# An antibody Fv against a Leptospira OmpA-like domain

A phenylalanine sits in a loop just past the end of a helix on the target, an OmpA-like domain-containing protein from Leptospira. Around it lie a helical face of mixed charged and nonpolar side chains and a neighboring strand. The binder is an antibody Fv, numbered sequentially along VH and along VL. Every structure and binding effect described here is computed, not measured.

Target: MIFENPYQKTEKQTDVTSFTIYFAKKSNLIPKPDLVRLQTVADFLNRNRNYEIHIDAHAVEGKNNEENIMISEKRSLEVERFLLIHFVEPNQIRRLFYGNTKSPNQTKEHEALNRRVEIQLHPMN

Starting design: VH: QVQLQQSGAELVRPGTSVKVSCKASGYSYFYDQIQWIKQRPGQGLEWIGVITSFSGKTDYNANFKGKATLTADKSSSIVYMQLSSLTSDDSAVYFCARTDYNHVRELVYWGQGTTLTVSS VL: DVVMTQTPLSLPVSLGDQASISCSSSQSLLHKDGNTYFHWYLQKPGQSPKLLIYKDSNRFSGVPDRFSGSGSGTYFTLKISRVEAEDLGVYFCSQNLRRHVTFGGGTKLEIK

Co-folded model of the target and the binder:
């Protein structure tokens, strides 16, 4: 498994340190494959207290800017709750939500690509 | 509405063990973490540890490793704290507590407390 | 663990007085997300603690506006503009920037 040996850096571990979770319309439910991936991330963060996770959430499918902010916030909170439940330290989590302000193509054809949370692992400064 | 109901007061002898329960009722988010806090008479609050009720995963204050053991029965929404090798220093009120969906890092719900008296 | 130091230990007041309680932390509780993970709880006699102020300055639901919190990342103040009888009890500060929760020693607000 990619994260079973967190003291051995490989190209696979670097590739998994950045990924995107996509959501159904107006949903904050994390898909099951992404829960498996987040469990692996939580295990890594528990073994590596010098790393943090950046959670950047987005929504474009709301009726207005206010609803997009609310949907993106709920998506970010769901990811954070999962990590806290799996004992990630609160100070390892940087959670932000943007509504639609960080989604460059908001056409209907691209809506599914914008219903997302971006995950990145970074060493702490 | 979430409520945490704890088991009743205990009067026990030194050197024995005791098991305190905490049952959640009302709305429950299945990822919940249950915190345990000790309060000695006339003194402050001391964090014992945390258990994730559905997985049984735990983390402890170092001062309570070997003293406290947290377990969960997810089929009944009950968590337990066992205190072992009891001494008079263990006489205290013990609280279970948890967060809320909209307050994920704040202890919003507290049980009523369980008074433990350890006497010779 | 983060050490929380709370003063005073006891605060005798008359009803209607202004009250001020202080708490300091051994580390900054300001997070990169812009939040400060510092909270105030009130424990009335014979009761469990109740959340009063969360994240430095936010009043929890149902808390009267005579309560206000402020802070600087390591030093925090709870103020009560006009003390009422229902405000009497023990106040605890708390941090959870780290998962290992820590509390201040408590301040007993009592009638002079």
């Amino acid at each position: 498994m990619i994260f079973e040996n967190p003291y051995q850096k490989t190209e696979k571990q670097t590739d998994v340190t950045s990924f995107t979770i996509y959501f159904a319309k107006k949903s904050n439910l994390i898909p099951k494959p992404d829960l498996v991936r987040l469990q692996t991330v939580a295990d890594f963060l528990n073994r590596n207290r010098n790393y943090e996770i950046h959670i950047d959430a987005h929504a474009v499918e709301g009726k207005n800017n206010e609803e997009n902010i609310m949907i993106s916030e709920k998506r970010s909170l769901e990811v954070e709750r999962f990590l806290l439940i799996h004992f990630v330290e609160p100070n390892q989590i940087r959670r932000l939500f943007y509504g639609n302000t960080k989604s460059p193509n908001q056409t209907k054809e691209h809506e599914a690509l914008n219903r997302r949370v971006e995950i990145q692992l970074h060493p702490m400064n | 509405q979430v409520q945490l109901q704890q088991s009743g007061a205990e009067l026990v002898r030194p050197g024995t063990s005791v098991k305190v329960s905490c049952k959640a009722s009302g709305y429950s988010y299945f990822y919940d973490q249950i915190q345990w806090i000790k309060q000695r008479p006339g003194q402050g609050l001391e964090w014992i540890g945390v258990i994730t009720s559905f997985s049984g995963k735990t983390d402890y204050n170092a001062n309570f490793k070997g003293k406290a053991t947290l377990t969960a029965d997810k089929s009944s929404s009950i968590v337990y704290m066992q205190l072992s090798s009891l001494t008079s220093d263990d006489s205290a009120v013990y609280f279970c507590a948890r967060t809320d969906y909209n307050h994920v890092r704040e202890l919003v719900y507290w049980g009523q407390g369980t008074t433990l008296t350890v006497s010779s | 663990d983060v050490v929380m130091t709370q003063t005073p230990l006891s605060l005798p007041v008359s009803l209607g007085d202004q009250a001020s309680i202080s708490c300091s932390s051994s580390q900054s509780l300001l997070h990169k997300d812009g939040n400060t993970y510092f909270h105030w709880y009130l424990q009335k006699p014979g009761q469990s603690p109740k959340l009063l102020i969360y994240k430095d300055s936010n009043r929890f639901s149902g808390v009267p506006d005579r309560f206000s919190g402020s802070g600087s990342g390591t030093y925090f103040t709870l103020k009560i503009s006009r003390v009422e009888a229902e405000d009497l009890g023990v106040y605890f500060c708390s941090q959870n920037l780290r998962r290992h929760v820590t509390f201040g020693g408590g301040t007993k607000l009592e009638i002079k």

In the starting model, VH covers target R81, L84, I85 and the loop phenylalanine, F87. VL reaches from that loop to the strand at I93 to R95.

## The strand and the helix face

VL D33N neutralizes a CDR-L1 aspartate that only grazes target R95. The substitution severely compromises predicted affinity, and no reliable pose emerges. Losing an acid near an arginine may matter, but so slight a contact does not explain so large a drop.

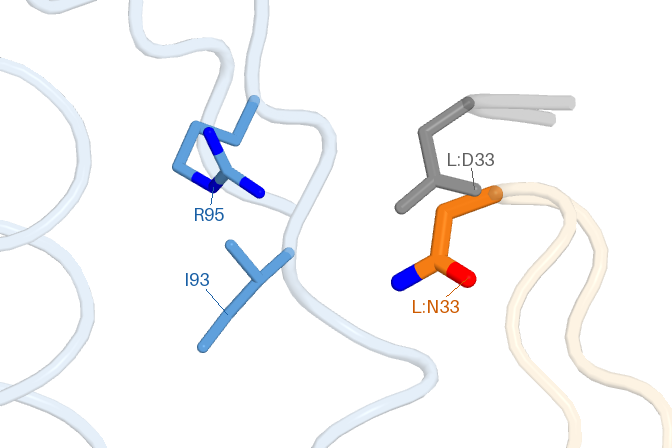
VL D33N near target I93 and R95, with the old side chain in gray, the new one in orange and target residues in blue. Each close-up shows one of several predicted models, with close polar atoms joined by dashes; the text counts only contacts that most of the models share.

VH T52Y+Y101W+R105L alters residues along the helix. T52 hydrogen-bonds to the backbone of target I85, Y101 hydrogen-bonds to N28 and E78 and lies against R81, and R105 pairs with E80 and bonds to the P90 backbone. In this variant, modelled binding is far weaker than in the starting design. No placement is trustworthy. Added bulk and lost polar bonds are both plausible causes, and the effects cannot be separated.

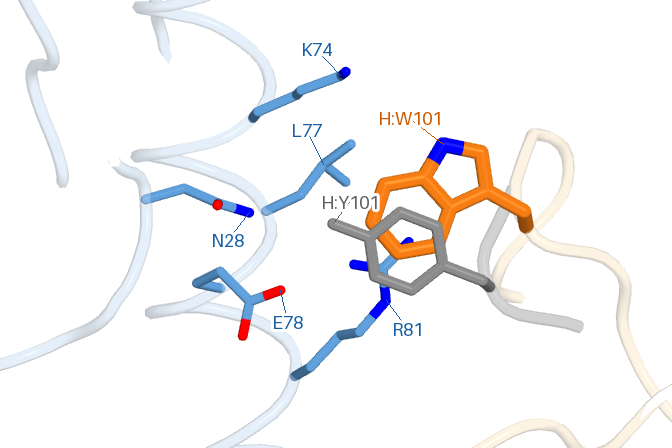
VH Y101W beside target N28, E78 and R81.

VH R105Y changes only that CDR-H3 arginine, with its salt bridge to target E80 and its hold on P90. The predicted effect on binding, judged against the starting design, is a reduction. Tyrosine hydrogen-bonds to E80 and rests on L84 and P90, while VH Y101 trades its bond to target N28 for one to R81. In this pose, the ring's packing apparently does not repay the lost salt bridge and backbone bond.

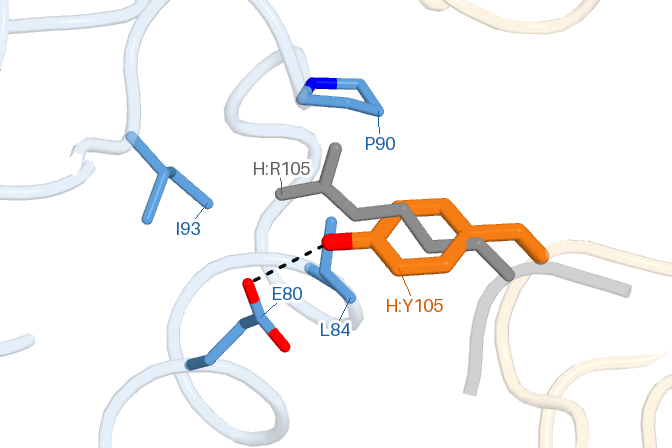
VH R105Y among target E80, L84 and P90.

VH Y31V+D32L+V104M replaces Y31, which lies against target I85, D32, which forms a salt bridge with R81, and V104, which nestles among L77, E80, R81 and L84. Computed affinity turns out much lower, with no dependable pose. Removing the acid beside R81 or crowding the valine's niche could each contribute.

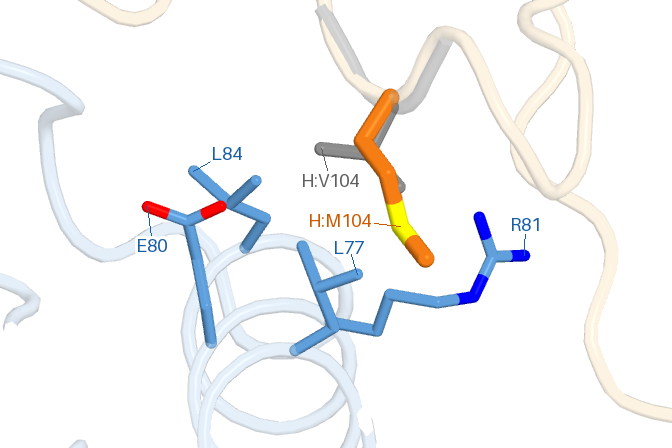
VH V104M, laid onto the earlier pose, with target L77, E80, R81 and L84.

## The loop from F87 to N91 and its flanks

VH V50T comes together with VL N96I+L97H. V50 touches target F87, N96 brushes P90, and L97 meets N91 through packing and a backbone hydrogen bond. Benchmarked against the starting design, the variant ranks far lower for predicted binding. Its pose is unresolved. Two nonpolar side chains at the loop become polar, which may be costly, though no substitution is isolated.

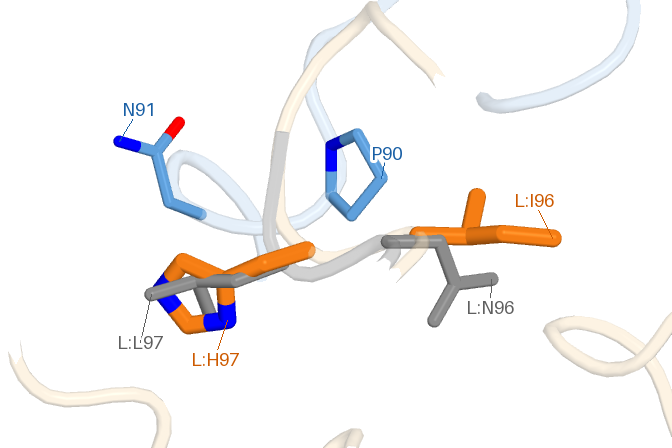
VL L97H+N96I, laid onto the earlier pose, near target P90 and N91.

The next variant joins VH T52N with VL H31A+R98Q. T52 touches target I85 and bonds to its backbone, H31 bonds to the I93 backbone and leans on R94, and R98 lies against N91. Given these substitutions, the binder is expected to bind better, and this becomes the best design so far.

The pose shifts. VH N52 keeps the I85 backbone bond, VL A31 settles on target P90, and VL Q98 meets E89. VH K57 gains a salt bridge with target D43, while VH R105 gives up its polar bonds to E80 and P90 and adds packing on L84. The gain may come from this reseating as a whole, so no single substitution earns the credit.

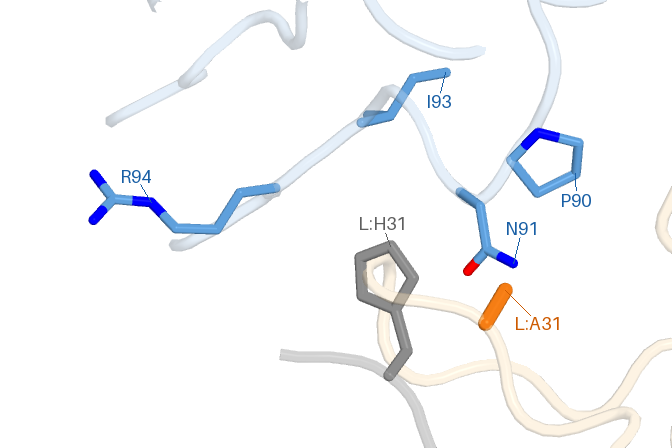
VL H31A near target P90, N91, I93 and R94.

VL K32S shortens a lysine that now forms a salt bridge with target E52, touches N91, I93 and R94, and bonds to N91 through its backbone. The substitution leaves predicted affinity about the same and is not kept. In a shifted pose, serine hydrogen-bonds to E52 and touches R94. VH K57 loses target D43 while VH Y101 regains N28, so gains and losses may cancel.

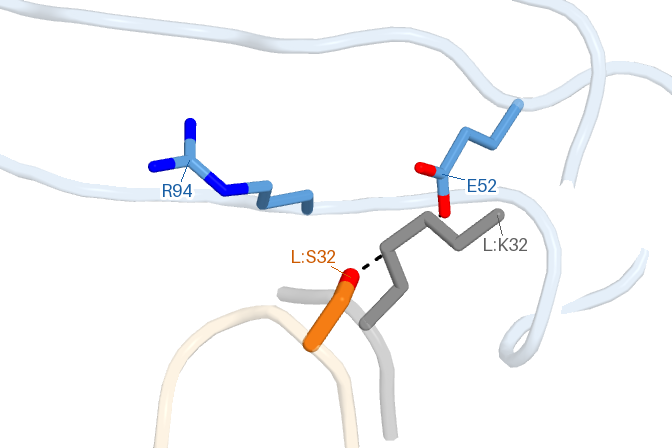
VL K32S with target E52 and R94, the old binder laid onto the new pose.

VH V104E puts a charge in place of the valine lying against target R81, L84 and I85. Modelled binding is far weaker than in the best design so far, and the complex has no reliable pose. Although R81 is close, the likely problem is burying a carboxylate against leucine and isoleucine.

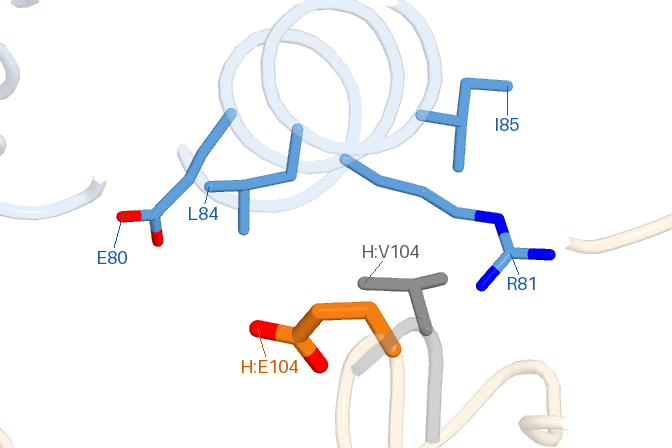
VH V104E beside target E80, R81, L84 and I85.

VL Y37F removes the hydroxyl from a ring resting on target P90. The computed effect on binding is a reduction. Phenylalanine still touches P90, but VL A31 loses that proline and VL K32 loses packing with target E52 and I93. The hydroxyl may help position CDR-L1.

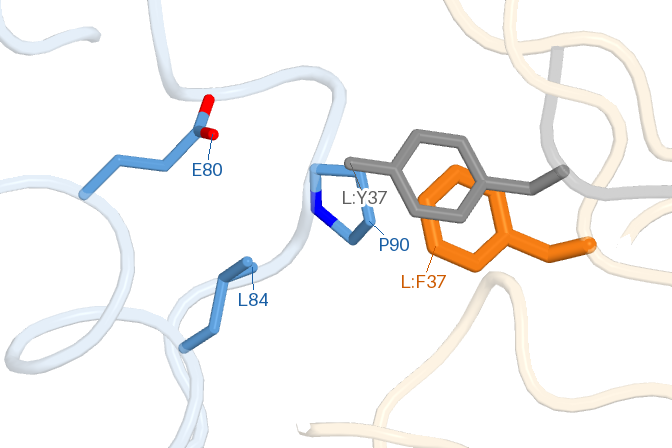
VL Y37F near target E80, L84 and P90.

## The helix end and the CDR-H loops

VH Q33N shortens a glutamine that bonds to the target I85 backbone and touches F87. Predicted affinity is essentially unchanged, and glutamine stays. Asparagine keeps the bond and packs against I85, although VH N52 loses its own bond there. Either amide seems able to serve the exposed backbone at the helix end.

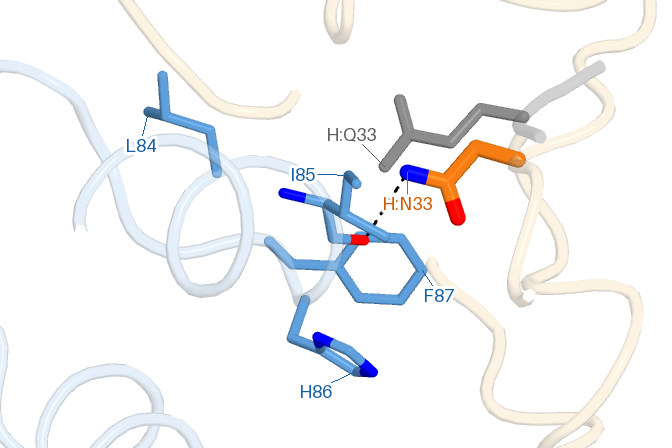
VH Q33N beside target L84, I85, H86 and F87.

VH Y31L+K57N is combined with VL A31D. Y31 bonds to target E78 and covers R81 and I85, K57 pairs with D43 and touches F87, and A31 sits on P90. The variant ranks far below the best design so far for predicted binding, with no credible pose. It removes polar partners for target acids and puts a charge beside proline, any of which could hurt.

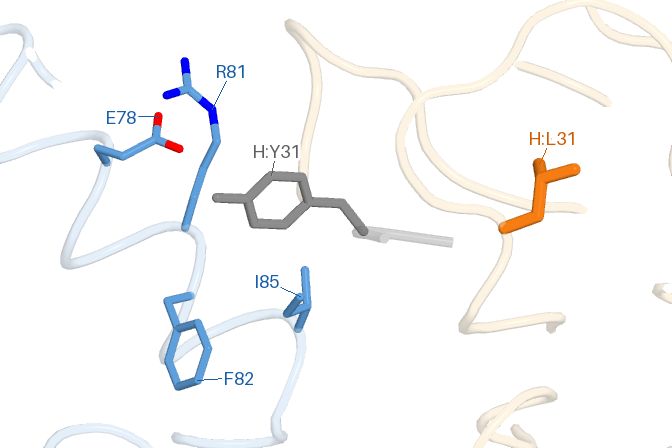
VH Y31L, laid onto the earlier pose, with target E78, R81, F82 and I85.

VH Y31K+T58V+R105D replaces that same tyrosine on target E78, R81 and I85, a threonine skimming F87, and the arginine lying on L84 and P90. With these substitutions, the binder is expected to bind worse. It adopts a different pose, where K31 only grazes target Q39, V58 still skims F87, and D105 pairs with R81. The new salt bridge apparently cannot make up for the lost packing.

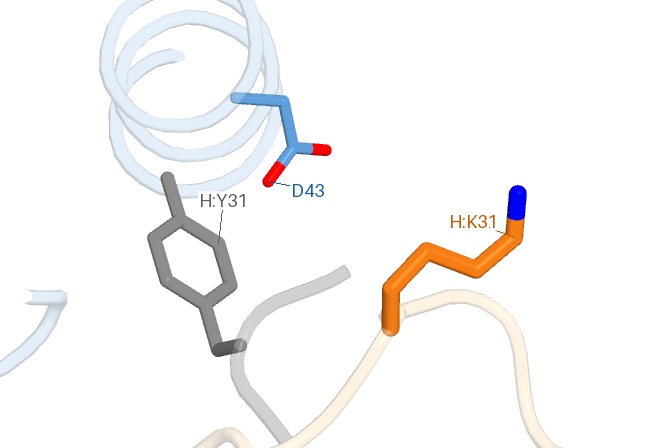
VH Y31K with target D43, the old binder laid onto the new pose.

VH R105L, now on its own, removes the charge from the side chain against target L84 and P90. It roughly spares predicted affinity and is not adopted. Leucine touches both residues, suggesting that in this pose arginine serves mainly through its aliphatic stem.

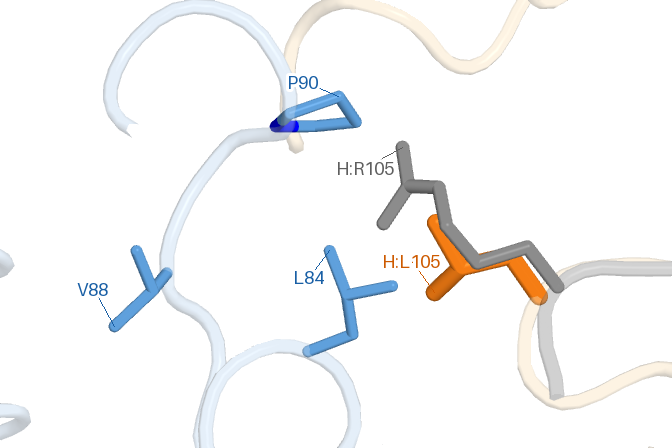
VH R105L among target L84, V88 and P90.

## The VL loops around P90 and I93

VL A31Y+K32S+D33K rewrites part of CDR-L1. A31 touches target P90, K32 pairs with E52, and D33 makes a backbone hydrogen bond with I93 while sitting near the like-charged E80. Modelled binding is far weaker than in the best design so far, and no pose is convincing. K32S alone was tolerated in this background, which points toward the bulky tyrosine, the charge reversal or the combination.

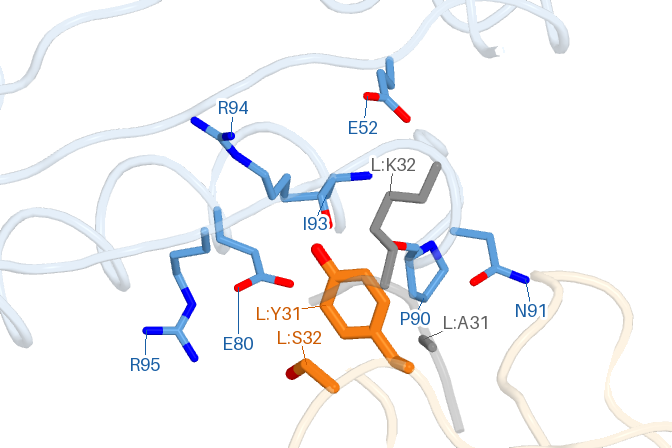
VL K32S+A31Y, laid onto the earlier pose, near target E52, P90, N91, I93 and R94.

VL L97V trims a CDR-L3 leucine that now only brushes target E89, P90 and N91. The predicted effect on binding is an improvement, making this the best design so far. Valine's contacts are just as light, but VL R99 gains packing and a backbone hydrogen bond with target E89. The smaller, branched side chain may let CDR-L3 seat better.

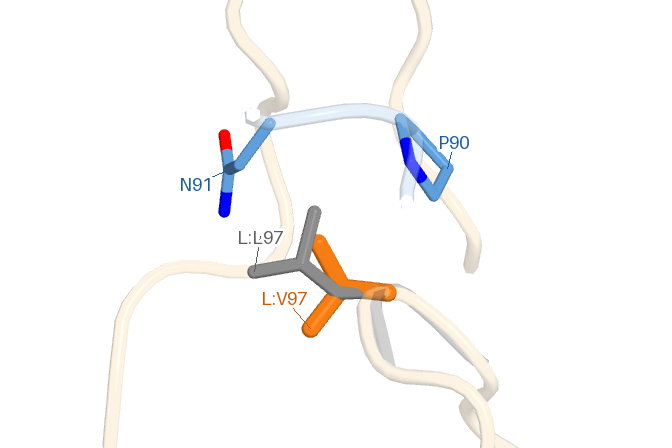
VL L97V near target P90 and N91.

VH T99G is added to that design with VL K32S+N96S. Neither T99 nor N96 has a steady target contact, whereas K32 pairs with target E52 and touches N91, I93 and R94. Computed affinity turns out about unchanged, and the substitutions are not carried forward. S32 bonds to the backbone of target P90, N91 and I93, perhaps offsetting the lost salt bridge, and S96 grazes P90.

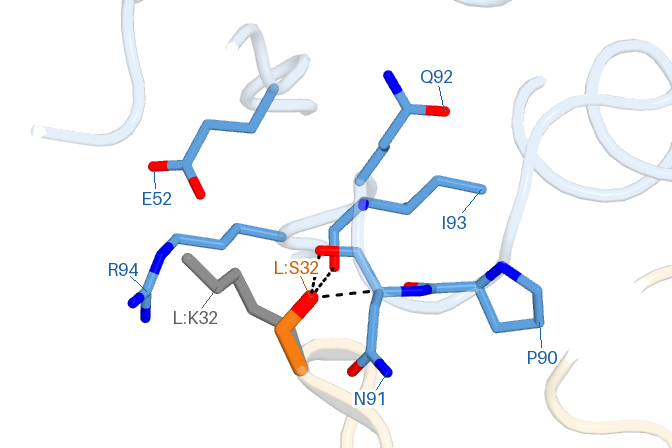
VL K32S, within the combined variant, with target E52, P90, N91, I93 and R94.

VL K32S alone removes the same lysine, and its pairing with target E52, from the design carrying V97. Against the best design so far, it ranks lower for predicted binding. Serine again bonds to the target backbone, and also to R94, but does not reach E52. Since K32S was neutral before L97V and again alongside other substitutions, the lysine's value appears to depend on its surroundings.

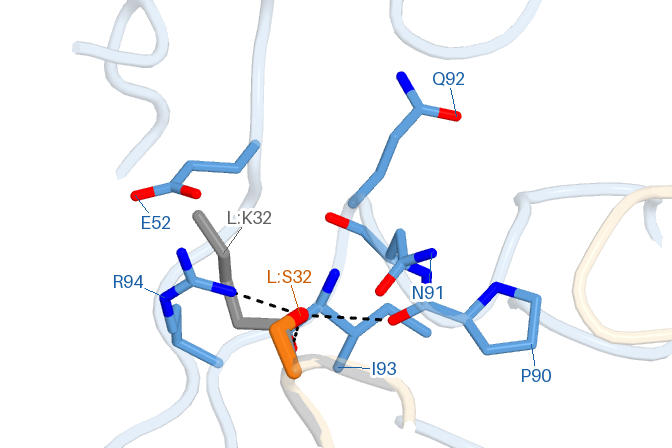
VL K32S as a single substitution, with target E52, P90, N91, I93 and R94.

## What the target wants

The best design overall carries VH T52N and VL H31A+L97V+R98Q. Its predicted binding is far better than that of the starting design, and its modelled interface is confident.

Final design: VH: QVQLQQSGAELVRPGTSVKVSCKASGYSYFYDQIQWIKQRPGQGLEWIGVINSFSGKTDYNANFKGKATLTADKSSSIVYMQLSSLTSDDSAVYFCARTDYNHVRELVYWGQGTTLTVSS VL: DVVMTQTPLSLPVSLGDQASISCSSSQSLLAKDGNTYFHWYLQKPGQSPKLLIYKDSNRFSGVPDRFSGSGSGTYFTLKISRVEAEDLGVYFCSQNVQRHVTFGGGTKLEIK

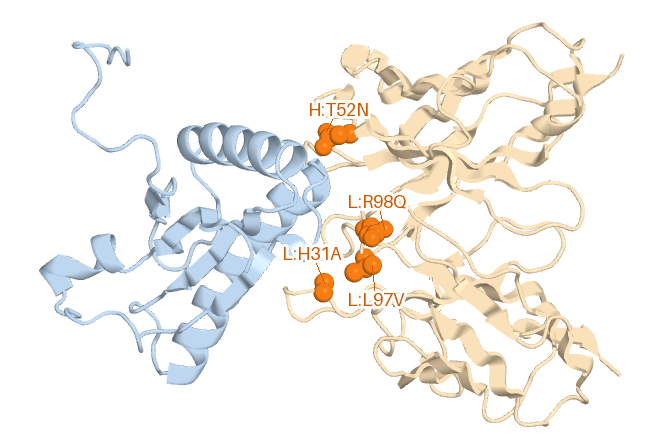
The final complex, with the target in pale blue, the binder in pale orange and side chains that differ from the start as orange spheres.

The predictions favor nonpolar cover over target L84, I85, F87 and P90, edged with polar partners. On the helix, that means valine at VH 104, an arginine stem or leucine at VH 105 in the final pose, and amides at VH 33 and 52 facing the I85 backbone. VH Y31, V50, K57 and Y101 complete this side, with the lysine meeting target D43 and Y101 bonding to E78 and R81, although their substitutions were tested only in groups.

Near target P90, the models favor tyrosine with its hydroxyl at VL 37 and valine at VL 97, with VL R99 lying along F87 and E89. Alanine at VL 31 is supported only as part of a combination. Toward the strand, they favor keeping VL K32 opposite target E52 and keeping VL D33, despite its proximity to E80.

The clearest predicted liabilities are an acid at VH 104 and, in the starting design, asparagine at VL 33 or tyrosine at VH 105. Changing several contacting side chains at once usually costs predicted binding, and a substitution tolerated in one background needs checking again in the next.